# Changes to a helical minibinder against a YpoC family protein

The target was a YpoC family protein from Bacillales.

Target sequence: MHKAGMDRKALLYSCWNNWLDMKEKIEEAYKQKNPEAANLIDIAIGNYLEMLGLFMNTESSSIDMSLIEPLNGIERLQYIRTKRAGHFAYVQLDALYSEAMKKAVSRLAMIK

Starting binder: SELEELLEAVKAAIKIQEKEYDRVFNKDDKSDEDYAKVKELHKILHVLLQAKFDLRKIIARLNQ

In silico complex, binder last:
């Protein structure tokens, strides 16, 4: 499939900036014990998966094949989905984002 | 097996520490000690989760 005009670096930073915008809202929702926190986490997981999708190893869009997936990323994401009522799920998601971003920046610096 | 027993112990420890994390995080008037406890529990839970994931992978490989 042809994707004319795509700029992977711009799309990466778009996903990253979406995360930075969501963090404050998610933290505030947990602080106030607002059950909306779980829904915000689900939205943030979707954005995380889009970010991973920018660096696929094949033409397949399978998340299992992302070149920037963190260590134990699938298991950690499943933990987050299951435990998103608690604030520690957000702490784990933040770690996944940060680790994936480091890998993505490194790959952009090496490959163009 | 001994590895399966260890896995169950790790899972139980995670459950205990998750409950304590939630209890302390949700306190209305946190002391300096409470904030330090949340940071400590963050580190403990991270280690326990990694141990759980690694043990599950080891057990899965041994059962192939």
């Amino acid at each position: 499939m042809h994707k004319a005009g795509m700029d992977r670096k711009a799309l990466l930073y778009s996903c990253w900036n979406n995360w930075l915008d969501m963090k404050e809202k998610i933290e505030e929702a947990y602080k106030q014990k607002n059950p909306e926190a779980a829904n915000l986490i689900d939205i943030a997981i979707g954005n995380y998966l889009e970010m991973l999708g920018l660096f696929m190893n094949t033409e397949s869009s399978s998340i299992d094949m992302s070149l920037i997936e963190p260590l134990n990323g699938i298991e950690r994401l499943q933990y987050i989905r299951t435990k998103r009522a608690g604030h520690f799920a957000y702490v784990q998601l933040d770690a996944l984002y940060s680790e994936a971003m480091k890998k993505a920046v490194s790959r952009l610096a090496m490959i163009k | 097996s001994e590895l399966e027993e260890l896995l169950e112990a790790v899972k139980a420890a995670i459950k205990i520490q998750e409950k304590e994390y939630d209890r302390v995080f949700n306190k209305d008037d946190k002391s300096d000690e409470d904030y330090a406890k949340v940071k400590e529990l963050h580190k403990i839970l991270h280690v326990l989760l990694q141990a759980k994931f690694d043990l599950r992978k080891i057990i899965a490989r041994l059962n192939q």

All structures and outcomes here were computed rather than measured, so every effect on binding should be read as a prediction.

## The second helix, from target Phe88 to Asn72

The first mutant changed binder Leu45 to Phe and Asp54 to Ala, and the predicted consequence for complex formation was a large loss. Leu45 had rested against target Phe88, while Asp54 only grazed target Asn72. The mutant could not be placed on the target with confidence, leaving no new contacts to inspect. A rigid ring at 45 may have crowded Phe88, but the changes were not tested separately.

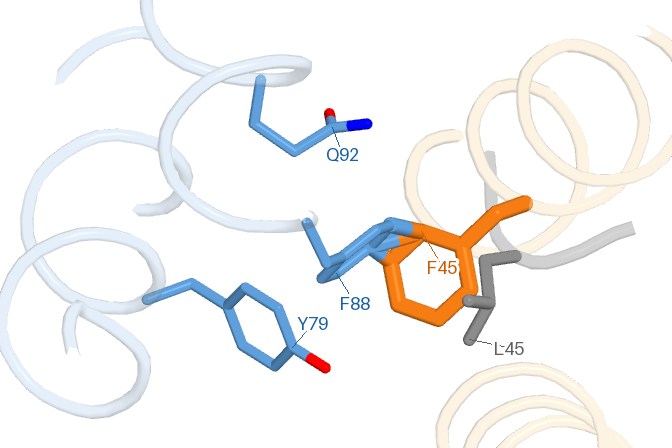
Binder Leu45 to Phe near target Tyr79, Phe88 and Gln92, with the old side chain gray, the new one orange and target residues blue. Dashes in these pictures mark polar contacts in a single prediction; only those that persist from model to model count as bonds in the text.

With binder Asn26 to Phe, Gln50 to Met and Phe53 to Ile in place, predicted binding rose. Gln50 had skimmed target Leu71, Asn72 and Arg76, whereas the flexible, nonpolar methionine settled against them. Ile53 kept the contacts with target Asn72 and Glu75 but gave up Arg76, and on the first helix Phe26 lay against target Lys33, as the asparagine had. Elsewhere, binder His46 gained a hydrogen bond to target Gln92, while binder His42 and Leu49 came away from target Phe88. Better packing around Met50 was a plausible contributor, though the credit belonged to the whole set. This mutant became the parent sequence.

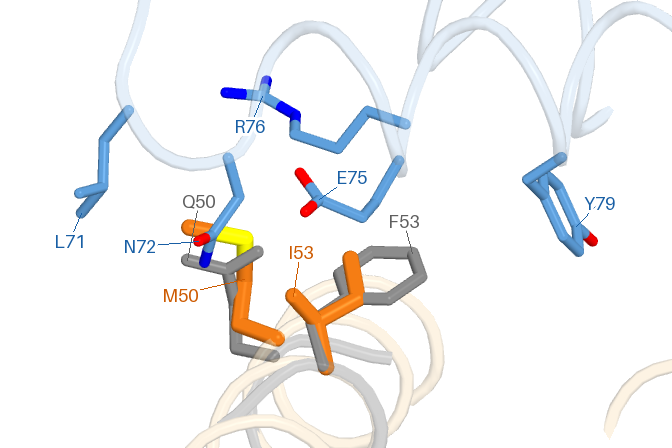
Binder Phe53 to Ile and Gln50 to Met beside target Leu71, Asn72, Glu75 and Arg76.

## The aromatic cluster at target Tyr30 and His87

Changing binder Tyr21 to Phe, Phe25 to Tyr and Lys57 to Gln gave a mutant predicted to bind far more loosely than the parent sequence. Tyr21 had hydrogen-bonded to target His87 and packed against both His87 and Phe88, with Phe25 lying against target Tyr30 and His87. Lys57 had made a salt bridge to target Glu75 and a hydrogen bond to Asn72. No reliable complex emerged. Removing the hydroxyl at 21 and the charge at 57 could each have cost a polar anchor.

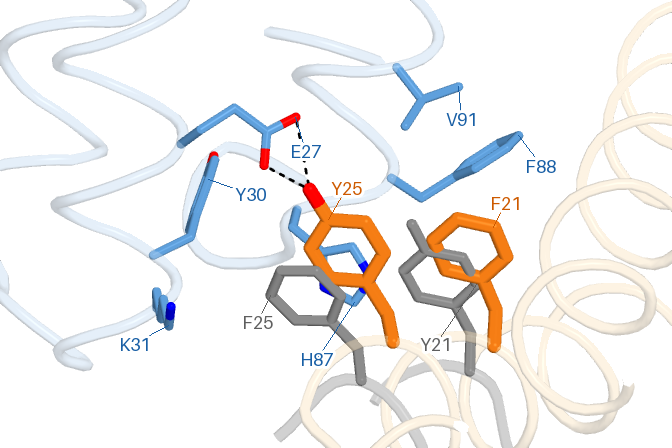
Binder Tyr21 to Phe and Phe25 to Tyr near target Tyr30, His87 and Phe88.

For binder Phe25 to Met, Phe26 to Ile and His46 to Phe, the computed result was a heavy loss, with no dependable binding position. The aromatic faces that had met target Tyr30, His87 and Lys33 were gone. Phenylalanine at 46 also lacked the ring nitrogens that let histidine hydrogen-bond to target Gln92, so either helix could have suffered.

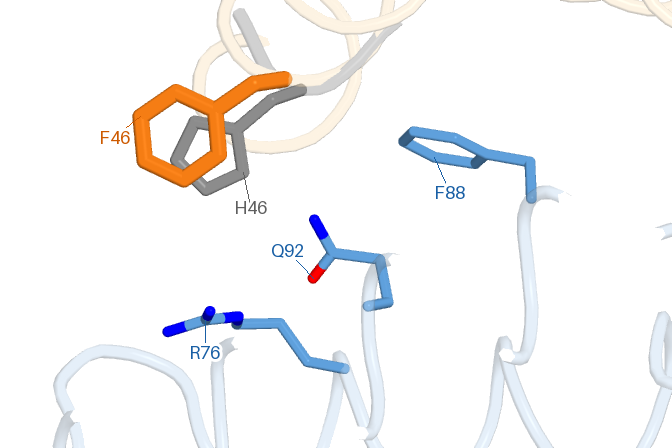
Binder His46 to Phe, laid onto the parent's pose, near target Arg76, Phe88 and Gln92.

With binder Phe25 to Tyr and Ile53 to Phe, predicted binding fell sharply, and the placement became uncertain. One change added a hydroxyl beside target Tyr30 and His87, and the other restored the starting ring beside target Asn72 and Glu75. That ring might have fitted poorly now that binder Met50 occupied the same patch, but the contacts did not settle the cause.

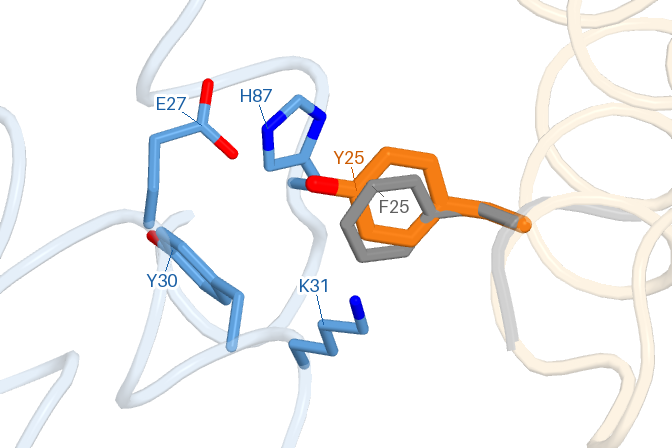
Binder Phe25 to Tyr, overlaid on the parent's pose, near target Glu27, Tyr30, Lys31 and His87.

## Around target Tyr79, Lys83 and Gln92

The mutant carrying binder Glu18 to Val and Phe25 to Glu was expected to be much looser than the parent sequence. Glu18 had hydrogen-bonded to target Tyr79 and paired with the charge of Lys83, neither of which valine can do. Glutamate at 25 put a charge, costly to bury, where a ring had met target Tyr30 and His87. Either might explain why no convincing complex formed.

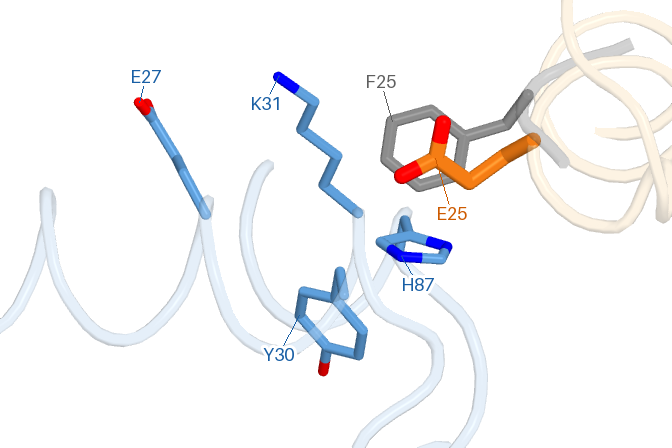
Binder Phe25 to Glu among target Glu27, Tyr30, Lys31 and His87.

Binder Glu18 to Asn, His46 to Asn and Ile53 to Arg together brought a large predicted loss and left the binding geometry unresolved. Asparagine could not keep the salt bridge from 18 to target Lys83, and at 46 it may have been too short to reach target Gln92. Arginine at 53 could in principle have paired with target Glu75, but it also brought positive charge toward target Arg76.

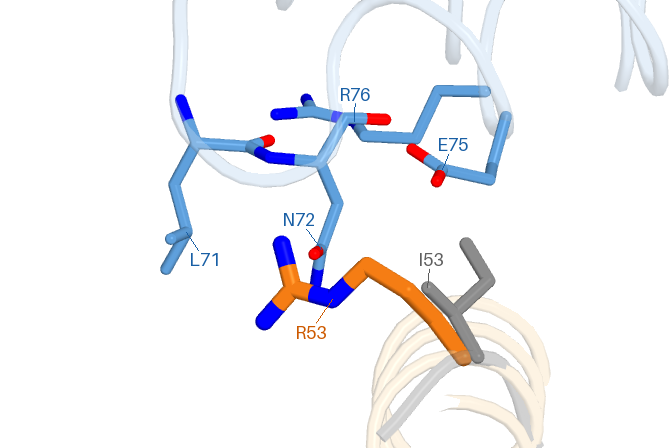
Binder Ile53 to Arg, laid onto the parent's pose, beside target Asn72, Glu75 and Arg76.

Once binder Asp22 to Pro, Leu49 to Phe and Asp54 to Tyr were in place, modelled binding dropped steeply, with no trustworthy arrangement of the chains. Asp22 had only brushed target Gly86 and His87, but proline there probably disturbed the first helix. Leu49 had fitted against target Tyr79 and Gln92, and in this parent Asp54 hydrogen-bonded to target Asn72. Bulky rings may have suited neither site.

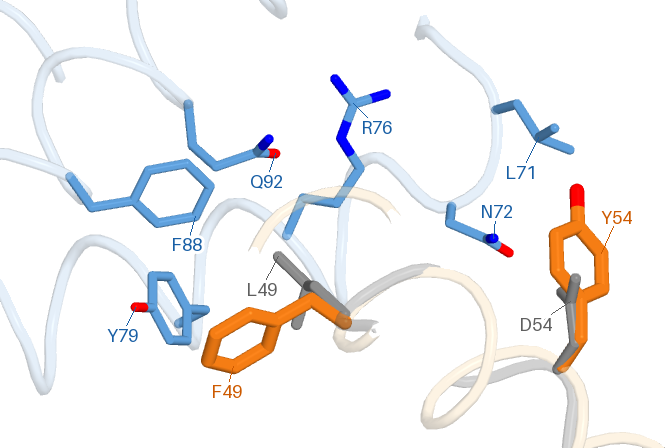
Binder Leu49 to Phe and Asp54 to Tyr, overlaid on the parent's pose, near target Asn72, Tyr79 and Gln92.

Binder Leu49 to Ile with Ile53 to Arg was also predicted to be far looser than the parent sequence, and could not be positioned reliably. Isoleucine branches closer to the backbone than leucine, which may have spoiled the fit to target Tyr79 and Gln92. Arg53 again replaced a compact nonpolar contact with target Asn72 and Glu75, making it a suspect, although it was never tried alone.

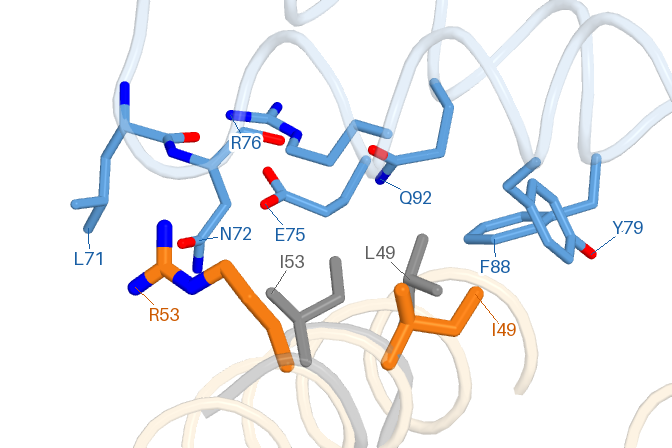
Binder Ile53 to Arg and Leu49 to Ile, laid onto the parent's pose, near target Glu75, Arg76, Tyr79 and Gln92.

## The ends of the interface, at target Lys33 and Glu75

Changing binder Asp22 to Asn, Phe25 to Leu and Phe26 to Trp meant a large loss in predicted complex formation. Here the binder sat in a shifted position. Trp26 met target Tyr30, Lys31 and His87 instead of Lys33, Leu25 kept His87 but lost Tyr30, and Asn22 scarcely reached His87. Binder Glu18 also lost its salt bridge to target Lys83. The large indole may have drawn the helix toward a surface that the smaller leucine had vacated, gaining local contacts at the expense of the wider fit.

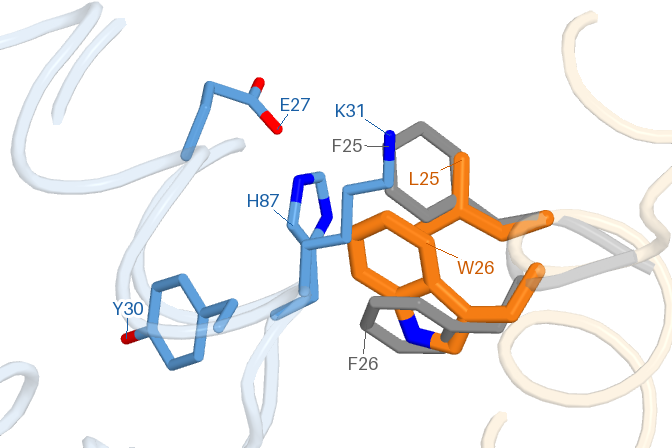
Binder Phe26 to Trp and Phe25 to Leu near target Tyr30, Lys31 and His87, with the parent laid onto the mutant's pose.

With binder Leu45 to Phe and Lys57 to Tyr, expected binding fell a long way, and no clear docking position remained. Phe45 again replaced the leucine against target Phe88, consistent with limited room there. Tyrosine at 57, however, also removed the charge that had paired with target Glu75, so the blame could not be assigned.

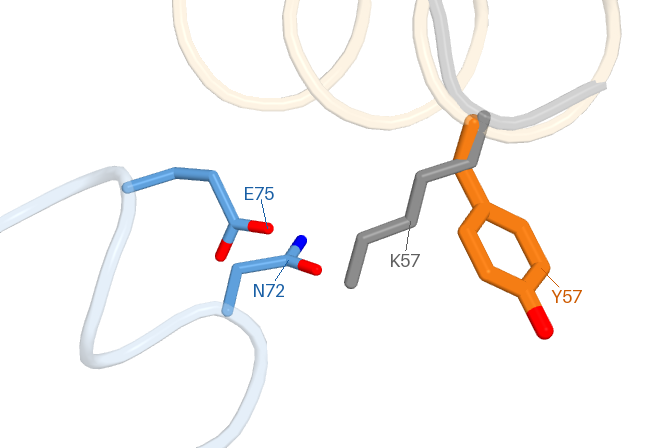
Binder Lys57 to Tyr, overlaid on the parent's pose, beside target Asn72 and Glu75.

A mutant combining binder Asp22 to Thr, Leu49 to Phe and Lys57 to Met was computed to bind much more weakly than the parent sequence, without a credible complex. Methionine kept roughly the reach of lysine but lacked the amino group that had engaged target Asn72 and Glu75. Phe49 may have crowded target Tyr79, and threonine at the lightly engaged position 22 had an unknown share.

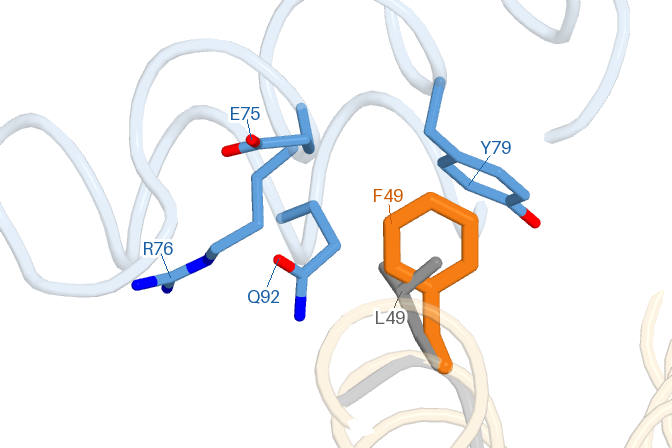
Binder Leu49 to Phe, laid onto the parent's pose, near target Arg76, Tyr79 and Gln92.

## Both helices around target His87 and Phe88

For binder Tyr21 to Arg and Phe25 to Tyr, the predicted consequence was a severe loss. Arginine put a flexible, charged chain where a ring had lain against target His87 and Phe88, a more drastic substitution than the added hydroxyl at 25. Poor accommodation of that charge was a reasonable guess, but the modelled complex was too uncertain to check it.

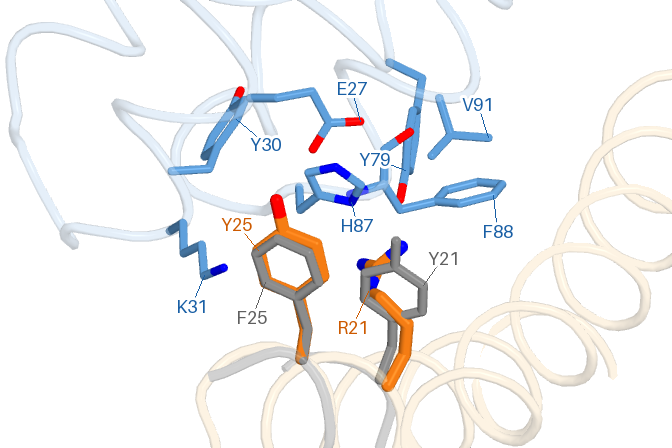
Binder Phe25 to Tyr and Tyr21 to Arg, overlaid on the parent's pose, near target Tyr30, His87 and Phe88.

With binder Tyr21 to Phe, Phe25 to His and Phe26 to Val in place, predicted binding plunged, and the binder found no well-defined seat. Position 21 lost the hydroxyl available to target His87, position 25 offered target Tyr30 a smaller, more polar ring, and position 26 had less reach toward target Lys33. These costs may have added up.

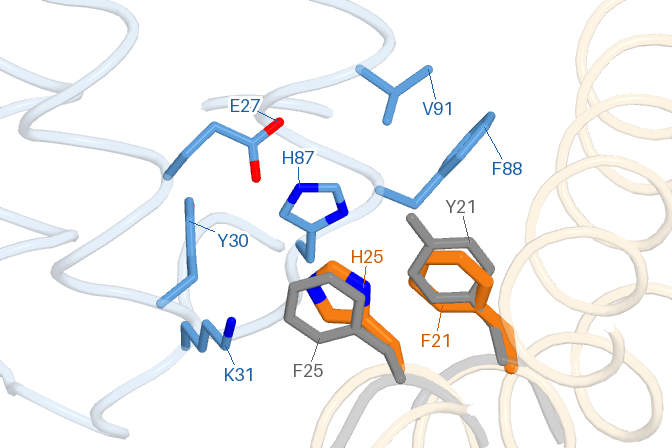
Binder Tyr21 to Phe and Phe25 to His, laid onto the parent's pose, near target Tyr30, His87 and Phe88.

Binder Glu18 to Lys, Asp22 to Lys and Leu45 to Glu made a mutant expected to be far looser than the parent sequence. It had no dependable placement, but the old contacts suggested reasons. Reversing the charge at 18 would turn attraction to target Lys83 into repulsion, and Glu45 would press a carboxylate against the nonpolar ring of target Phe88.

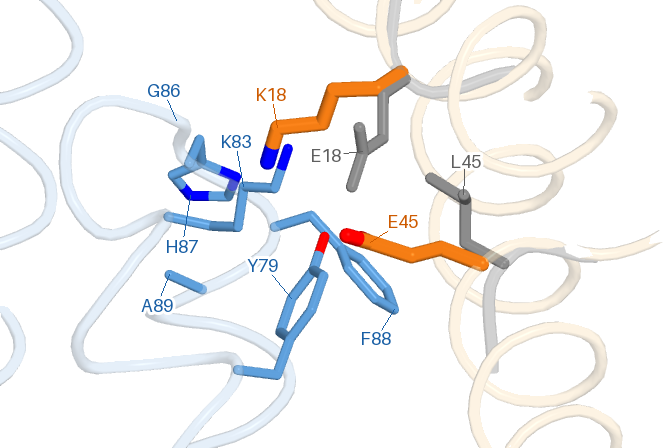
Binder Glu18 to Lys and Leu45 to Glu, overlaid on the parent's pose, near target Tyr79, Lys83 and Phe88.

Changing binder His42 to Phe and Leu49 to Tyr produced a large computed loss and an unresolved interface. His42 had leaned on target Val91, and Leu49 on target Tyr79 and Gln92. Every mutant with a ring at 49 had now fared badly, suggesting a site sized for leucine, though each had carried other changes.

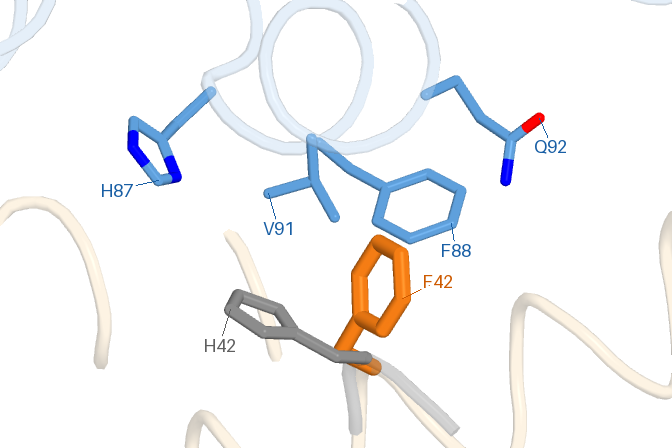
Binder His42 to Phe, laid onto the parent's pose, near target His87, Phe88 and Val91.

With binder Tyr21 to Thr and Phe25 to Tyr in place, predicted binding rose. Thr21 made no lasting contact with the target, while Tyr25 packed against target Tyr30 and His87 as phenylalanine had. Binder Asp22 now hydrogen-bonded to the backbone of target His87, and binder His42 gained a hydrogen bond to His87 and packing against target Phe88. The small threonine may have let these neighbours close in, as the long arginine presumably could not. Tyr25 was evidently acceptable in this setting, so its presence alone did not account for the earlier losses. Both changes passed into the parent sequence.

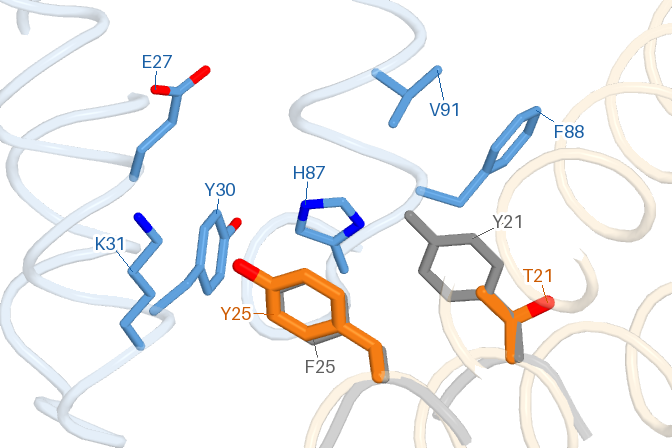
Binder Phe25 to Tyr and Tyr21 to Thr near target Tyr30, His87 and Phe88.

Binder His42 to Gln with Arg56 to Glu was predicted to be about indistinguishable from the parent sequence. Gln42 reproduced the hydrogen bond to target His87 and the packing against Phe88 and Val91, its amide apparently standing in for the polar ring. Position 56 had no persistent target contact with either charge. Neither change was kept at this point.

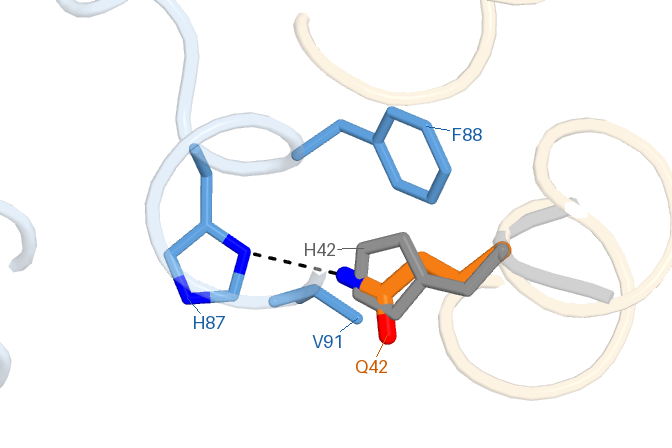
Binder His42 to Gln beside target His87, Phe88 and Val91.

For binder Glu5 to Ala, Thr21 to Tyr and His42 to Gln, the predicted consequence for complex formation was a gain, and the changes were kept. The restored Tyr21 recovered its hydrogen bond to target His87 and its packing against His87 and Phe88. Gln42 stayed against target Phe88 and Val91, without the hydrogen bond to His87. Binder Asp22 lost its bond to the target backbone, and binder Glu18 stopped packing against target Lys83 while keeping the salt bridge. The returning ring plausibly outweighed these losses, but its effect was not isolated. Position 5 did not engage the target steadily before or after, though alanine may have stabilized the helix.

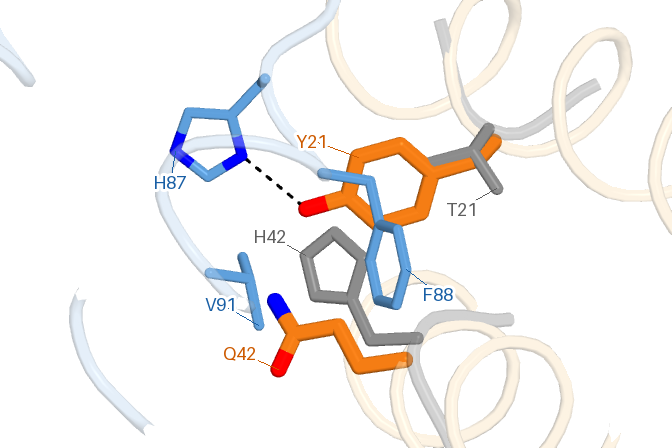
Binder His42 to Gln and Thr21 to Tyr beside target His87, Phe88 and Val91.

## The whole interface

That mutant was the best overall, with a confidently modelled interface and predicted binding far better than at the start. Its net changes were Glu5 to Ala, Phe25 to Tyr, Asn26 to Phe, His42 to Gln, Gln50 to Met and Phe53 to Ile.

Final binder: SELEALLEAVKAAIKIQEKEYDRVYFKDDKSDEDYAKVKELQKILHVLLMAKIDLRKIIARLNQ

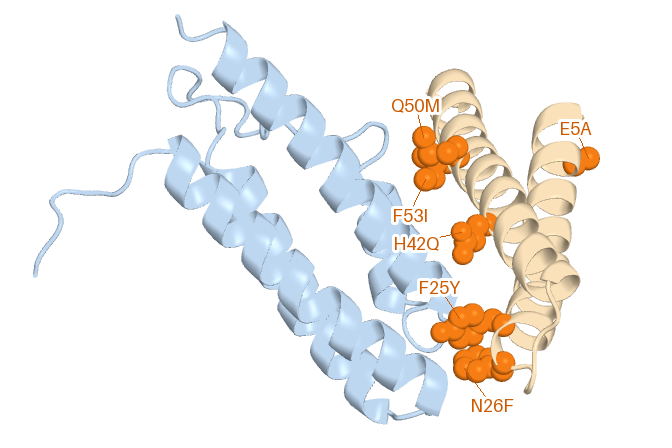
The final complex, with the target pale blue, the binder pale orange and side chains that differ from the start as orange spheres.

On the binder's first helix, the predictions favored Phe or Tyr at 25 against target Tyr30 and His87, Phe26 against target Lys33, and an acidic Glu18 for target Tyr79 and Lys83. Tyr21 supplied both a ring and a hydrogen bond at target His87 and Phe88, although a small threonine was accommodated when neighbours took over.

On the second helix, they favored aliphatic packing: Leu45 against target Phe88, Leu49 against target Tyr79 and Gln92, and Met50 and Ile53 over the target patch from Leu71 to Arg76. Polar partners completed the surface, with Gln or His at 42 near target Phe88 and Val91, His46 for target Gln92, Asp54 for target Asn72, and a positive Lys57 for target Glu75.

The predictions disfavored mutants that removed the charge at binder position 18 or 57, put rings at 45 or 49, introduced charge at 21, 25, 45 or 53, or placed proline in the first helix. Since every mutant combined changes, these were trends across combinations, and each substitution had to be judged alongside its neighbours.